# Replacements in a nanobody designed against diaminopimelate epimerase

The target was diaminopimelate epimerase from Bacillaceae, or possibly one domain of it.

Target sequence: MPQILFKVQQVNRLENHHIPDTYEATVEVEIINRESGELMKQGTLPVQFNEHGSFPSISHIQQFVSDKKMQTKLLFDIRRYVRKLRPYLQPDEQ

Starting nanobody, numbered sequentially along the chain: EVQLVESGGGLVQTGDSLRLSCAASGSISSIIVMAWFRQAPGKQRELVARVIGNDFIGYADFAKVRFTISRDTAKQTVYLQMSSLRPEDTAVYYCAVVTFDRDYWGQGTQVTVSS

A model of the two together, with the target as the first chain:
């Protein structure tokens, strides 16, 4: 399985979201060949979060990678990444 | 088992500077956050500063001007440079490292600022 690396780049408050105090993290994603260390794919994905949890964008994940097993792995891993970060994230960070 | 070891605490006077260090005793894979917390007597533990990844830095409001967090790019070490120290900075300072799998906490280092 490839290694997936995440790096949050910014956090913005979402105005007029149906759930108050909802934020969006812009997360850089790198997919790395575990054996060679070669960068296979790089891009950014949005993840919304609030006091109830973290919510990746399935449509952006599907656009980023076509393999269904990778889509599932990325969905779970990026959700966990942002969930672990929530206590440390502040609004409007760049 | 890997442990976090804080150092650099002590008794200083108002206006002094102090540099805290936190190093892991072994290799920690997949570090997401390195952070400093503090807990003063009778108060809740509070975040002071953190770095997400290598360079996405954030501070609590009270720390923004006087404190600087940094990490050693070659080692699993995080620092807190504290300047213009005040008696209200007196606390036990804790290092934390967050990974995908688990969180690590140091045992803390006492900082005491006399007037």

All structures and binding outcomes reported here were computed, not measured.

## I52V/R102Y

Our model suggested that I52V/R102Y greatly hindered recognition of the target. In the binder's CDR2, I52 had packed against target V8 and L85; valine kept both and added L89. In CDR3, R102 had only grazed target K84, and tyrosine found no stable partner. Elsewhere, binder F56 shifted from target E93 toward V11 and L89, binder R50 lost its salt bridge to E93, and binder Y59 lost its backbone hydrogen bond to target Q90. This rearrangement may have been costly, but could not be assigned to either replacement. The starting design remained the parent, the best design so far.

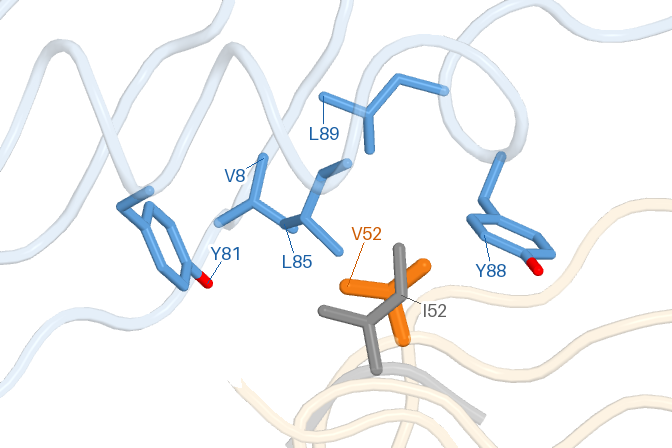
I52V near target V8, L85 and L89, with the old side chain in gray, the new one in orange and target residues in blue. Throughout, dashed lines are the polar contacts of just the one model drawn; the text counts only contacts that most of the models share.

## F56N/F100E

The binder with F56N/F100E was predicted to underperform the parent by a wide margin. Binder F56, in CDR2, had rested on target V8, Q9, E93 and Q94. Binder F100, in CDR3, had packed against the target helix at D77, R80 and Y81, with a backbone hydrogen bond to R80. The mutant could not be placed reliably and was dropped. Both aromatic rings were removed at once, so their contributions could not be separated.

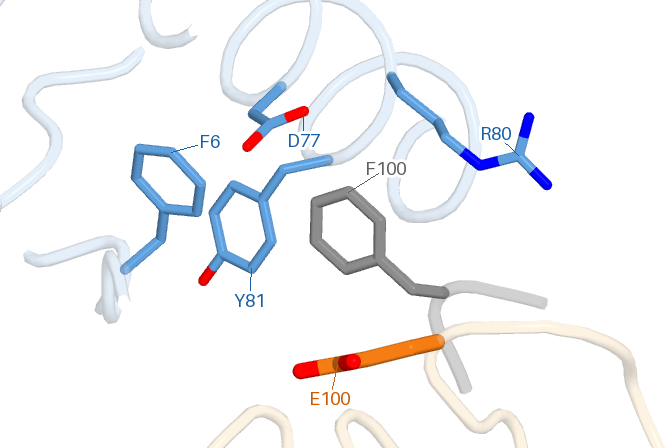
F100E overlaid on the parent's pose, near target F6, D77, R80 and Y81.

## D55G/F100R

Next came D55G/F100R, which was predicted to hurt binding severely. Glycine removed the CDR2 carboxylate that had formed a salt bridge with target K7, while arginine put a flexible cation in place of the ring beside target R80 and Y81. Lost packing or charge repulsion may have contributed, but no dependable complex emerged to show this. The parent was kept.

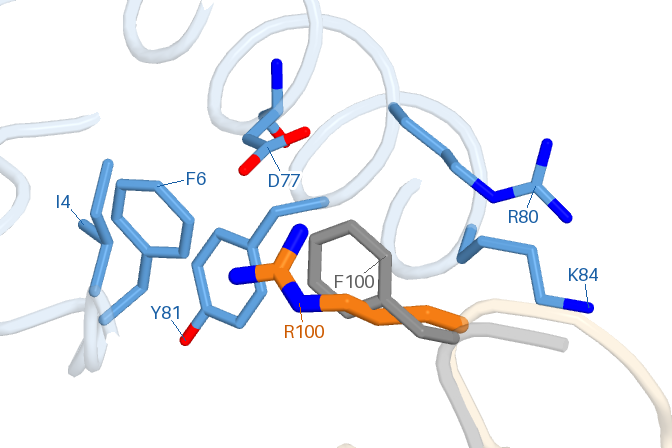
F100R superimposed on the parent's pose, with target D77, R80, Y81 and K84 among its neighbors.

## G58K/F100L

The model indicated that G58K/F100L hindered recognition. Binder G58, in CDR2, had lain at the fringe near target E93, and lysine only brushed Q90 and D92. Leucine at 100 still packed on target R80 and Y81 but lost D77 and the backbone bond to R80, suggesting that it filled the site less well than a ring. Binder I32 gained packing on target K84, while binder Y59 lost its bond to Q90. Neither replacement was retained.

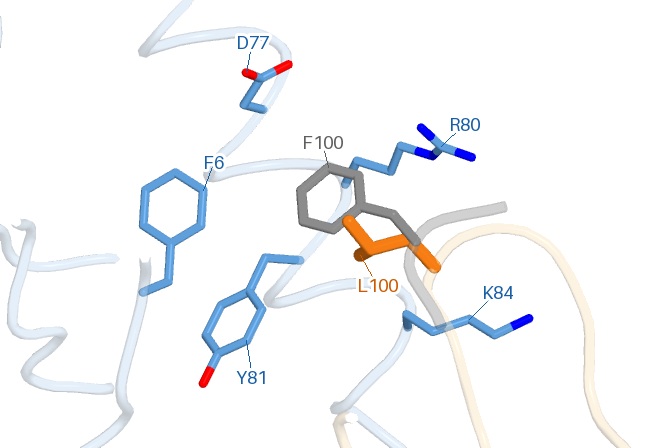
F100L beside target F6, D77, R80, Y81 and K84.

## G58Y/D103W

The G58Y/D103W mutant fell far behind the parent in predicted binding. Tyrosine added bulk where binder G58 had scarcely met target E93, and tryptophan eliminated the salt bridge from CDR3 residue D103 to target K84. The lost charge pair was a plausible cause, although the binding mode was too uncertain to tell. The mutant was discarded.

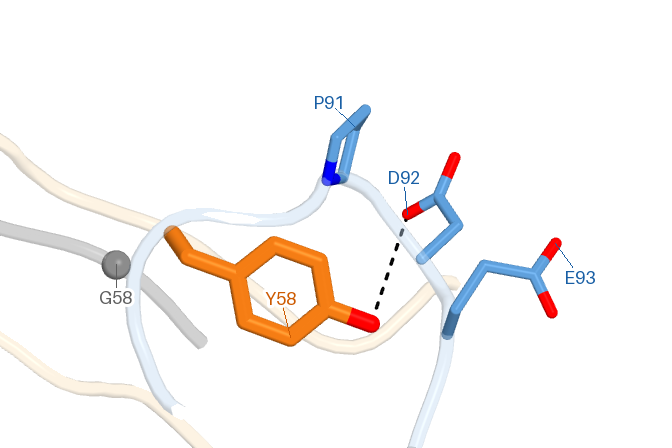
G58Y next to target P91, D92 and E93.

## T99K

The single replacement T99K was expected to weaken binding sharply. Binder T99, in CDR3, had hydrogen-bonded to target K84 through its backbone, which lysine could in principle also do. The mutant had no well-defined placement, and the contacts did not explain the loss. A long, charged side chain may have disturbed the loop. Threonine was kept.

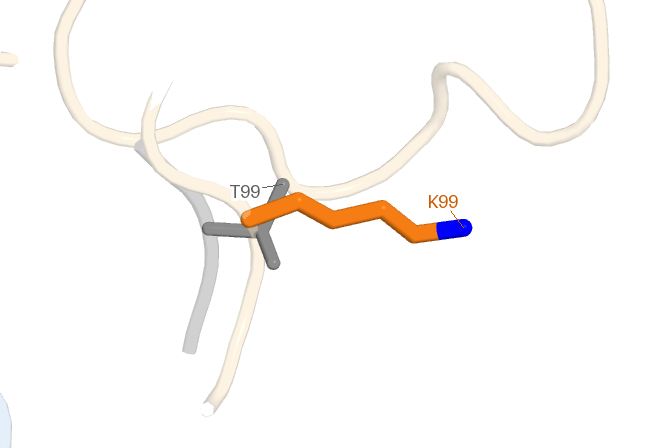
T99K laid onto the parent's pose, with no target residue close enough to draw.

## F56N

Our model suggested that F56N alone enhanced recognition. The phenylalanine's packing on target V8, Q9, E93 and Q94 gave way to a glancing contact with V8. The salt bridge from binder R50 to E93 and the bond from binder Y59 to Q90 also disappeared. These losses did not explain the gain, but implied that this edge of the interface was dispensable. The result also pointed to F100E as the likely liability in F56N/F100E. The F56N mutant became the parent.

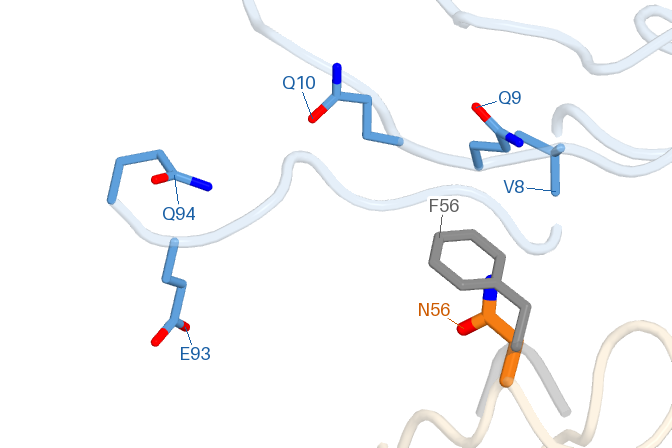
F56N near target V8, Q9, Q10, E93 and Q94.

## R50M/T99Q

The binder with R50M/T99Q was computed to perform far below the new parent. Binder R50, in CDR2, had packed on target Y88 and hydrogen-bonded to its backbone; methionine offered a long side chain without that hydrogen-bond donor. Binder T99 by now made only slight contact with target K84. No reliable arrangement was found, and either replacement could have been responsible. Both were dropped.

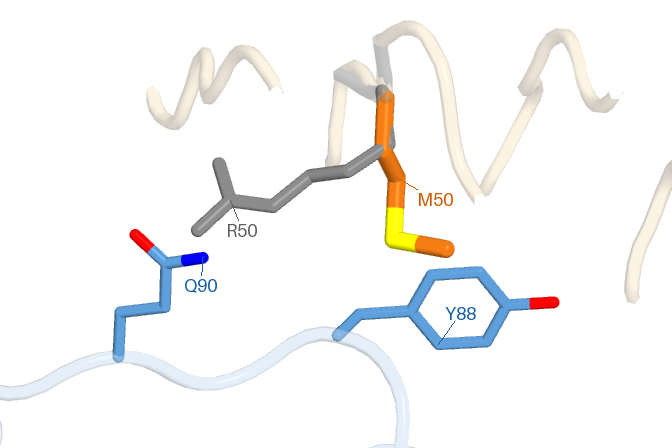
R50M overlaid on the parent's pose, beside target Y88 and Q90.

## N56D/T99N

N56D/T99N followed, and it hurt predicted binding. Aspartate lost the faint contact of binder N56 with target V8, while asparagine at 99 remained as marginal to K84 as threonine had been. Binder D101 gained a salt bridge to target R80, but F100 lost its backbone bond to the same residue, possibly a poor exchange. The parent was unchanged.

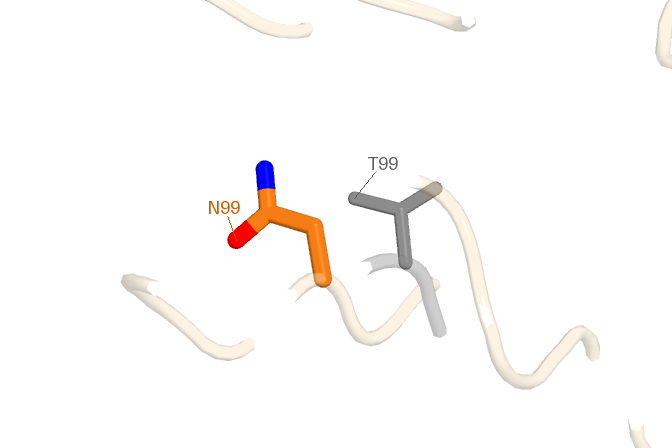
T99N, with no target residue near enough to appear.

## N56Y/V98W

According to the model, N56Y/V98W strongly hindered recognition. Tyrosine restored a ring to the peripheral binder position near target V8. Tryptophan replaced CDR3 residue V98, which had nestled against target K84 and Y88. Crowding there seemed plausible, but the complex was too uncertain to confirm it or to exclude an effect of N56Y. Neither was carried forward.

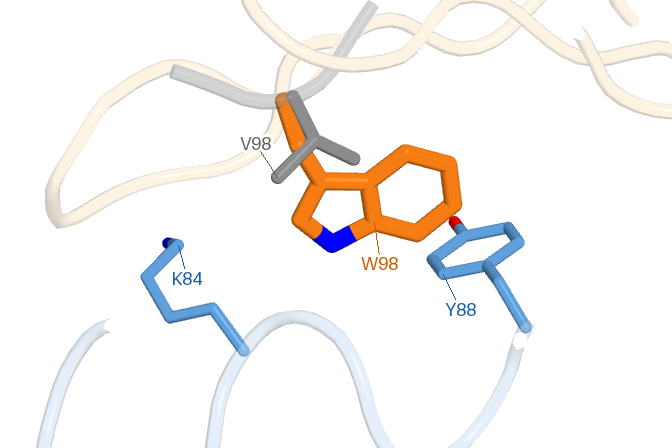
V98W superimposed on the parent's pose, against target K84 and Y88.

## I32L/F100E

The I32L/F100E mutant was predicted to bind much more weakly than the parent. In CDR1, I32 had packed on target Y81 and L85, and leucine kept only Y81. Glutamate at 100 gave up all of the phenylalanine's contacts with D77, R80 and Y81, and merely grazed K84. Despite the basic residues nearby, this site appeared to need packing more than a negative charge. The pair was rejected.

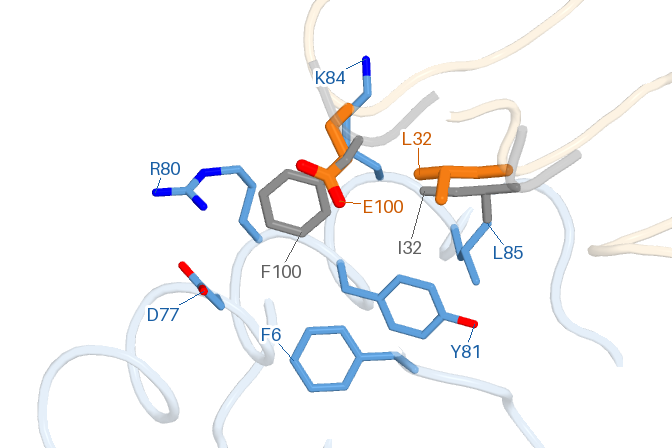
I32L/F100E with target F6, D77, R80, Y81, K84 and L85.

## F100Y

F100Y was examined next and was predicted to hurt binding. The tyrosine packed on target F6 and Y81 but lost the packing on D77 and R80 and the backbone bond to R80. Salt bridges formed from binder D55 to target K7 and from binder D101 to R80, apparently without compensating. The added hydroxyl may have changed how the ring sat on the helix. Phenylalanine stayed.

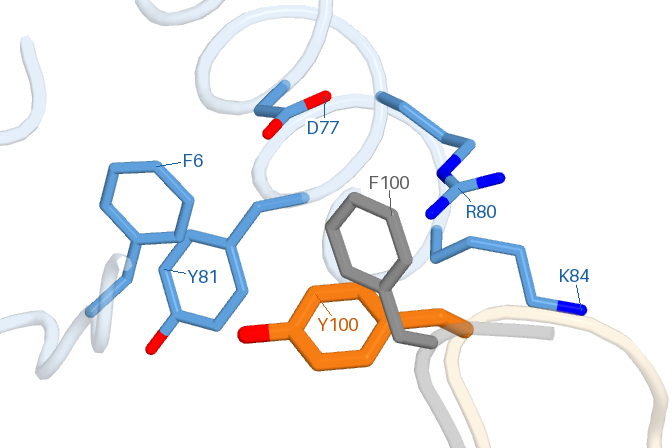
F100Y among target F6, D77, R80, Y81 and K84.

## D103Q

Our model suggested that D103Q greatly impaired recognition. Binder D103 had formed a salt bridge with target K84, and the neutral glutamine mutant could not be positioned with confidence. Because glutamine is polar and much smaller than the tryptophan tried earlier, the missing charge was the simplest explanation for both results. Aspartate was retained.

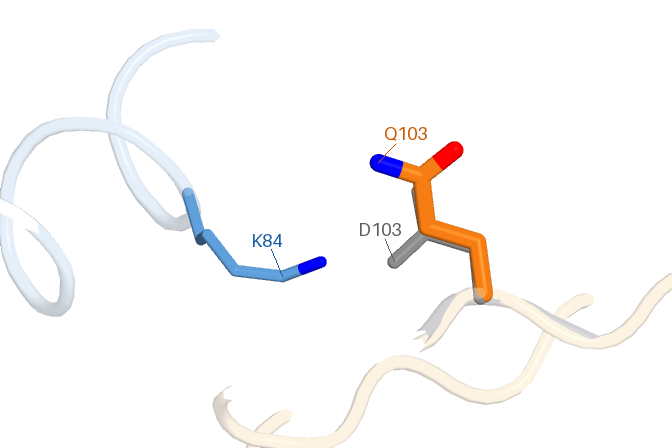
D103Q laid onto the parent's pose, facing target K84.

## T99G/F100W

The binder with T99G/F100W was predicted to outbind the parent. Glycine formed a backbone hydrogen bond to target K84, which threonine had only skimmed in this parent. Tryptophan preserved the packing on D77, R80 and Y81 and the backbone bond to R80, and also reached target F6. Binder I32 gained packing on K84. A more pliable backbone and a broader ring may both have helped, although neither was tested alone. This mutant became the parent.

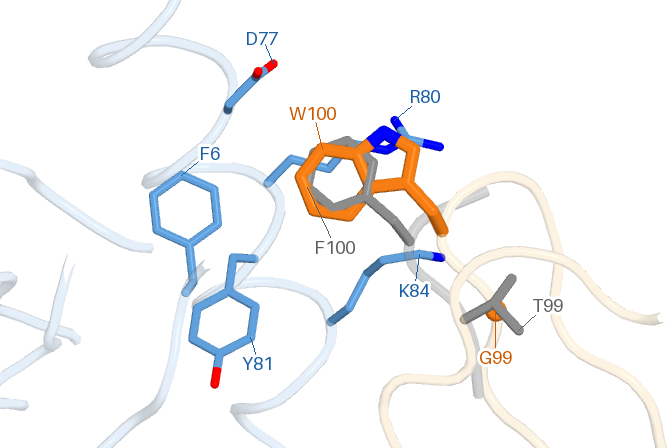
T99G/F100W beside target F6, D77, R80, Y81 and K84.

## I32L/A96R

Next was I32L/A96R, which helped predicted binding. Leucine kept the packing of binder I32 on target Y81 and K84 but lost L85, and binder I52 lost contact with V8. At the base of CDR3, A96 had hardly reached target Y88, whereas the longer arginine hydrogen-bonded to it. That bond was a plausible source of the gain, but was not isolated. Both replacements were carried forward.

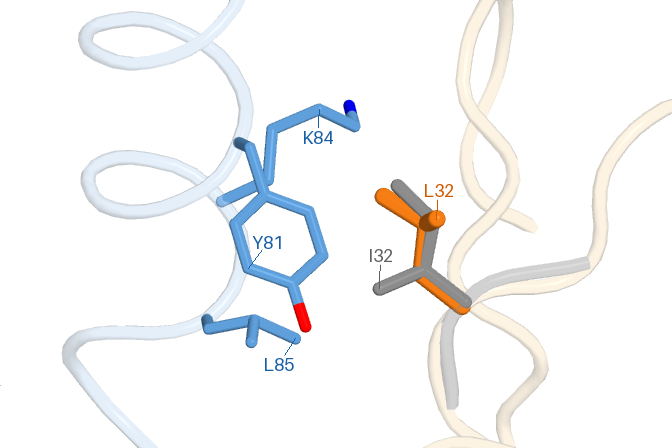
I32L against target Y81, K84 and L85.

## D55S/W100Y

The model indicated that D55S/W100Y severely hindered recognition. Binder D55 had been only loosely in touch with target K7, and serine made no lasting contact. Tyrosine at 100 hydrogen-bonded to target D77 and kept the packing and backbone bond at R80, but no longer packed on F6, D77 or Y81. Together with F100Y, this suggested that tyrosine covered the site incompletely, although D55S may have contributed. The parent was kept.

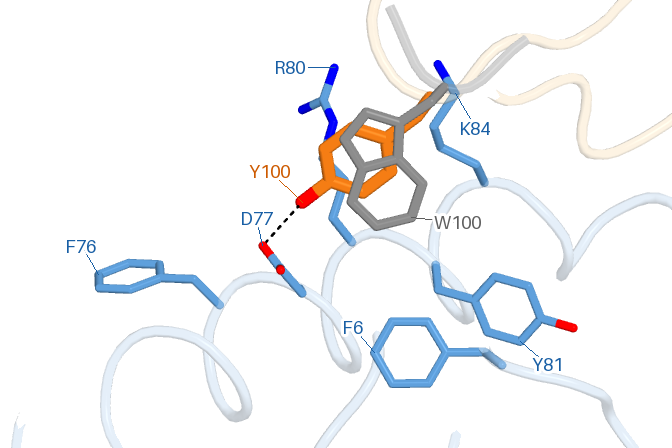
W100Y near target F6, D77, R80 and Y81.

## G99Q

The G99Q mutant underperformed the parent in predicted binding. Glutamine retained the glycine's backbone hydrogen bond to target K84 and added no contact, so the contacts did not account for the decline. As with the other longer side chains at binder position 99, an effect on loop shape was possible. Glycine was retained.

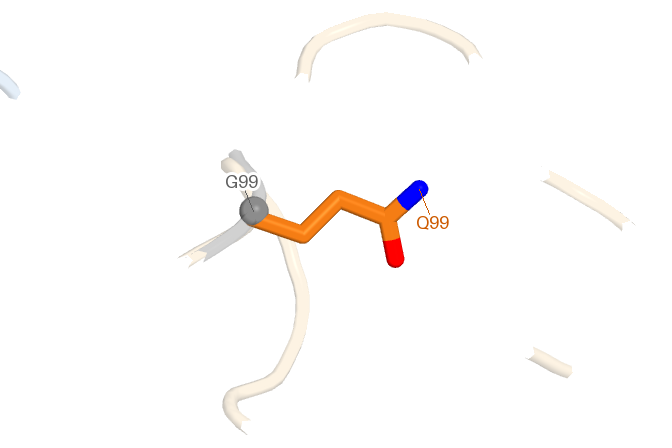
G99Q, with no target residue within drawing range.

## Final design and target preferences

The best design carried I32L/F56N/A96R/T99G/F100W. It had a confidently modelled interface and was predicted to bind far better than the starting nanobody.

Final sequence: EVQLVESGGGLVQTGDSLRLSCAASGSISSILVMAWFRQAPGKQRELVARVIGNDNIGYADFAKVRFTISRDTAKQTVYLQMSSLRPEDTAVYYCRVVGWDRDYWGQGTQVTVSS

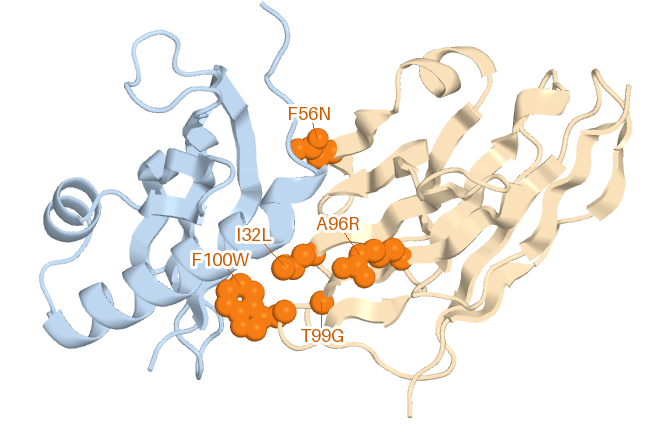
The whole final complex, with the target in pale blue, the binder in pale orange and side chains that differ from the start as orange spheres.

The predictions favored a binder centered on the target's helical residues D77, R80, Y81, K84, L85 and Y88. Target Y88 was surrounded by hydrophobic binder residues V33, F37, L47, I52 and V98, with hydrogen bonds from R50 and R96. Aliphatic side chains at binder positions 32 and 52 covered target Y81, K84 and L85. Target K84 called for an acidic partner at binder position 103 and a backbone bond from position 99, where glycine featured in the best design. At position 100, the favored design had a broad tryptophan ring spanning target F6, D77, R80 and Y81, while a small, neutral asparagine was preferred to phenylalanine at peripheral position 56.

The predictions argued against neutralizing D103, lengthening the side chain at 99 or placing tyrosine at 100. Charged residues or leucine at 100, bulk at 58 or 98, and removal of R50 also fared poorly, though only in combination with other replacements. Extra contacts with target K7, Q90 and E93 appeared less valuable than a close fit to the helical surface.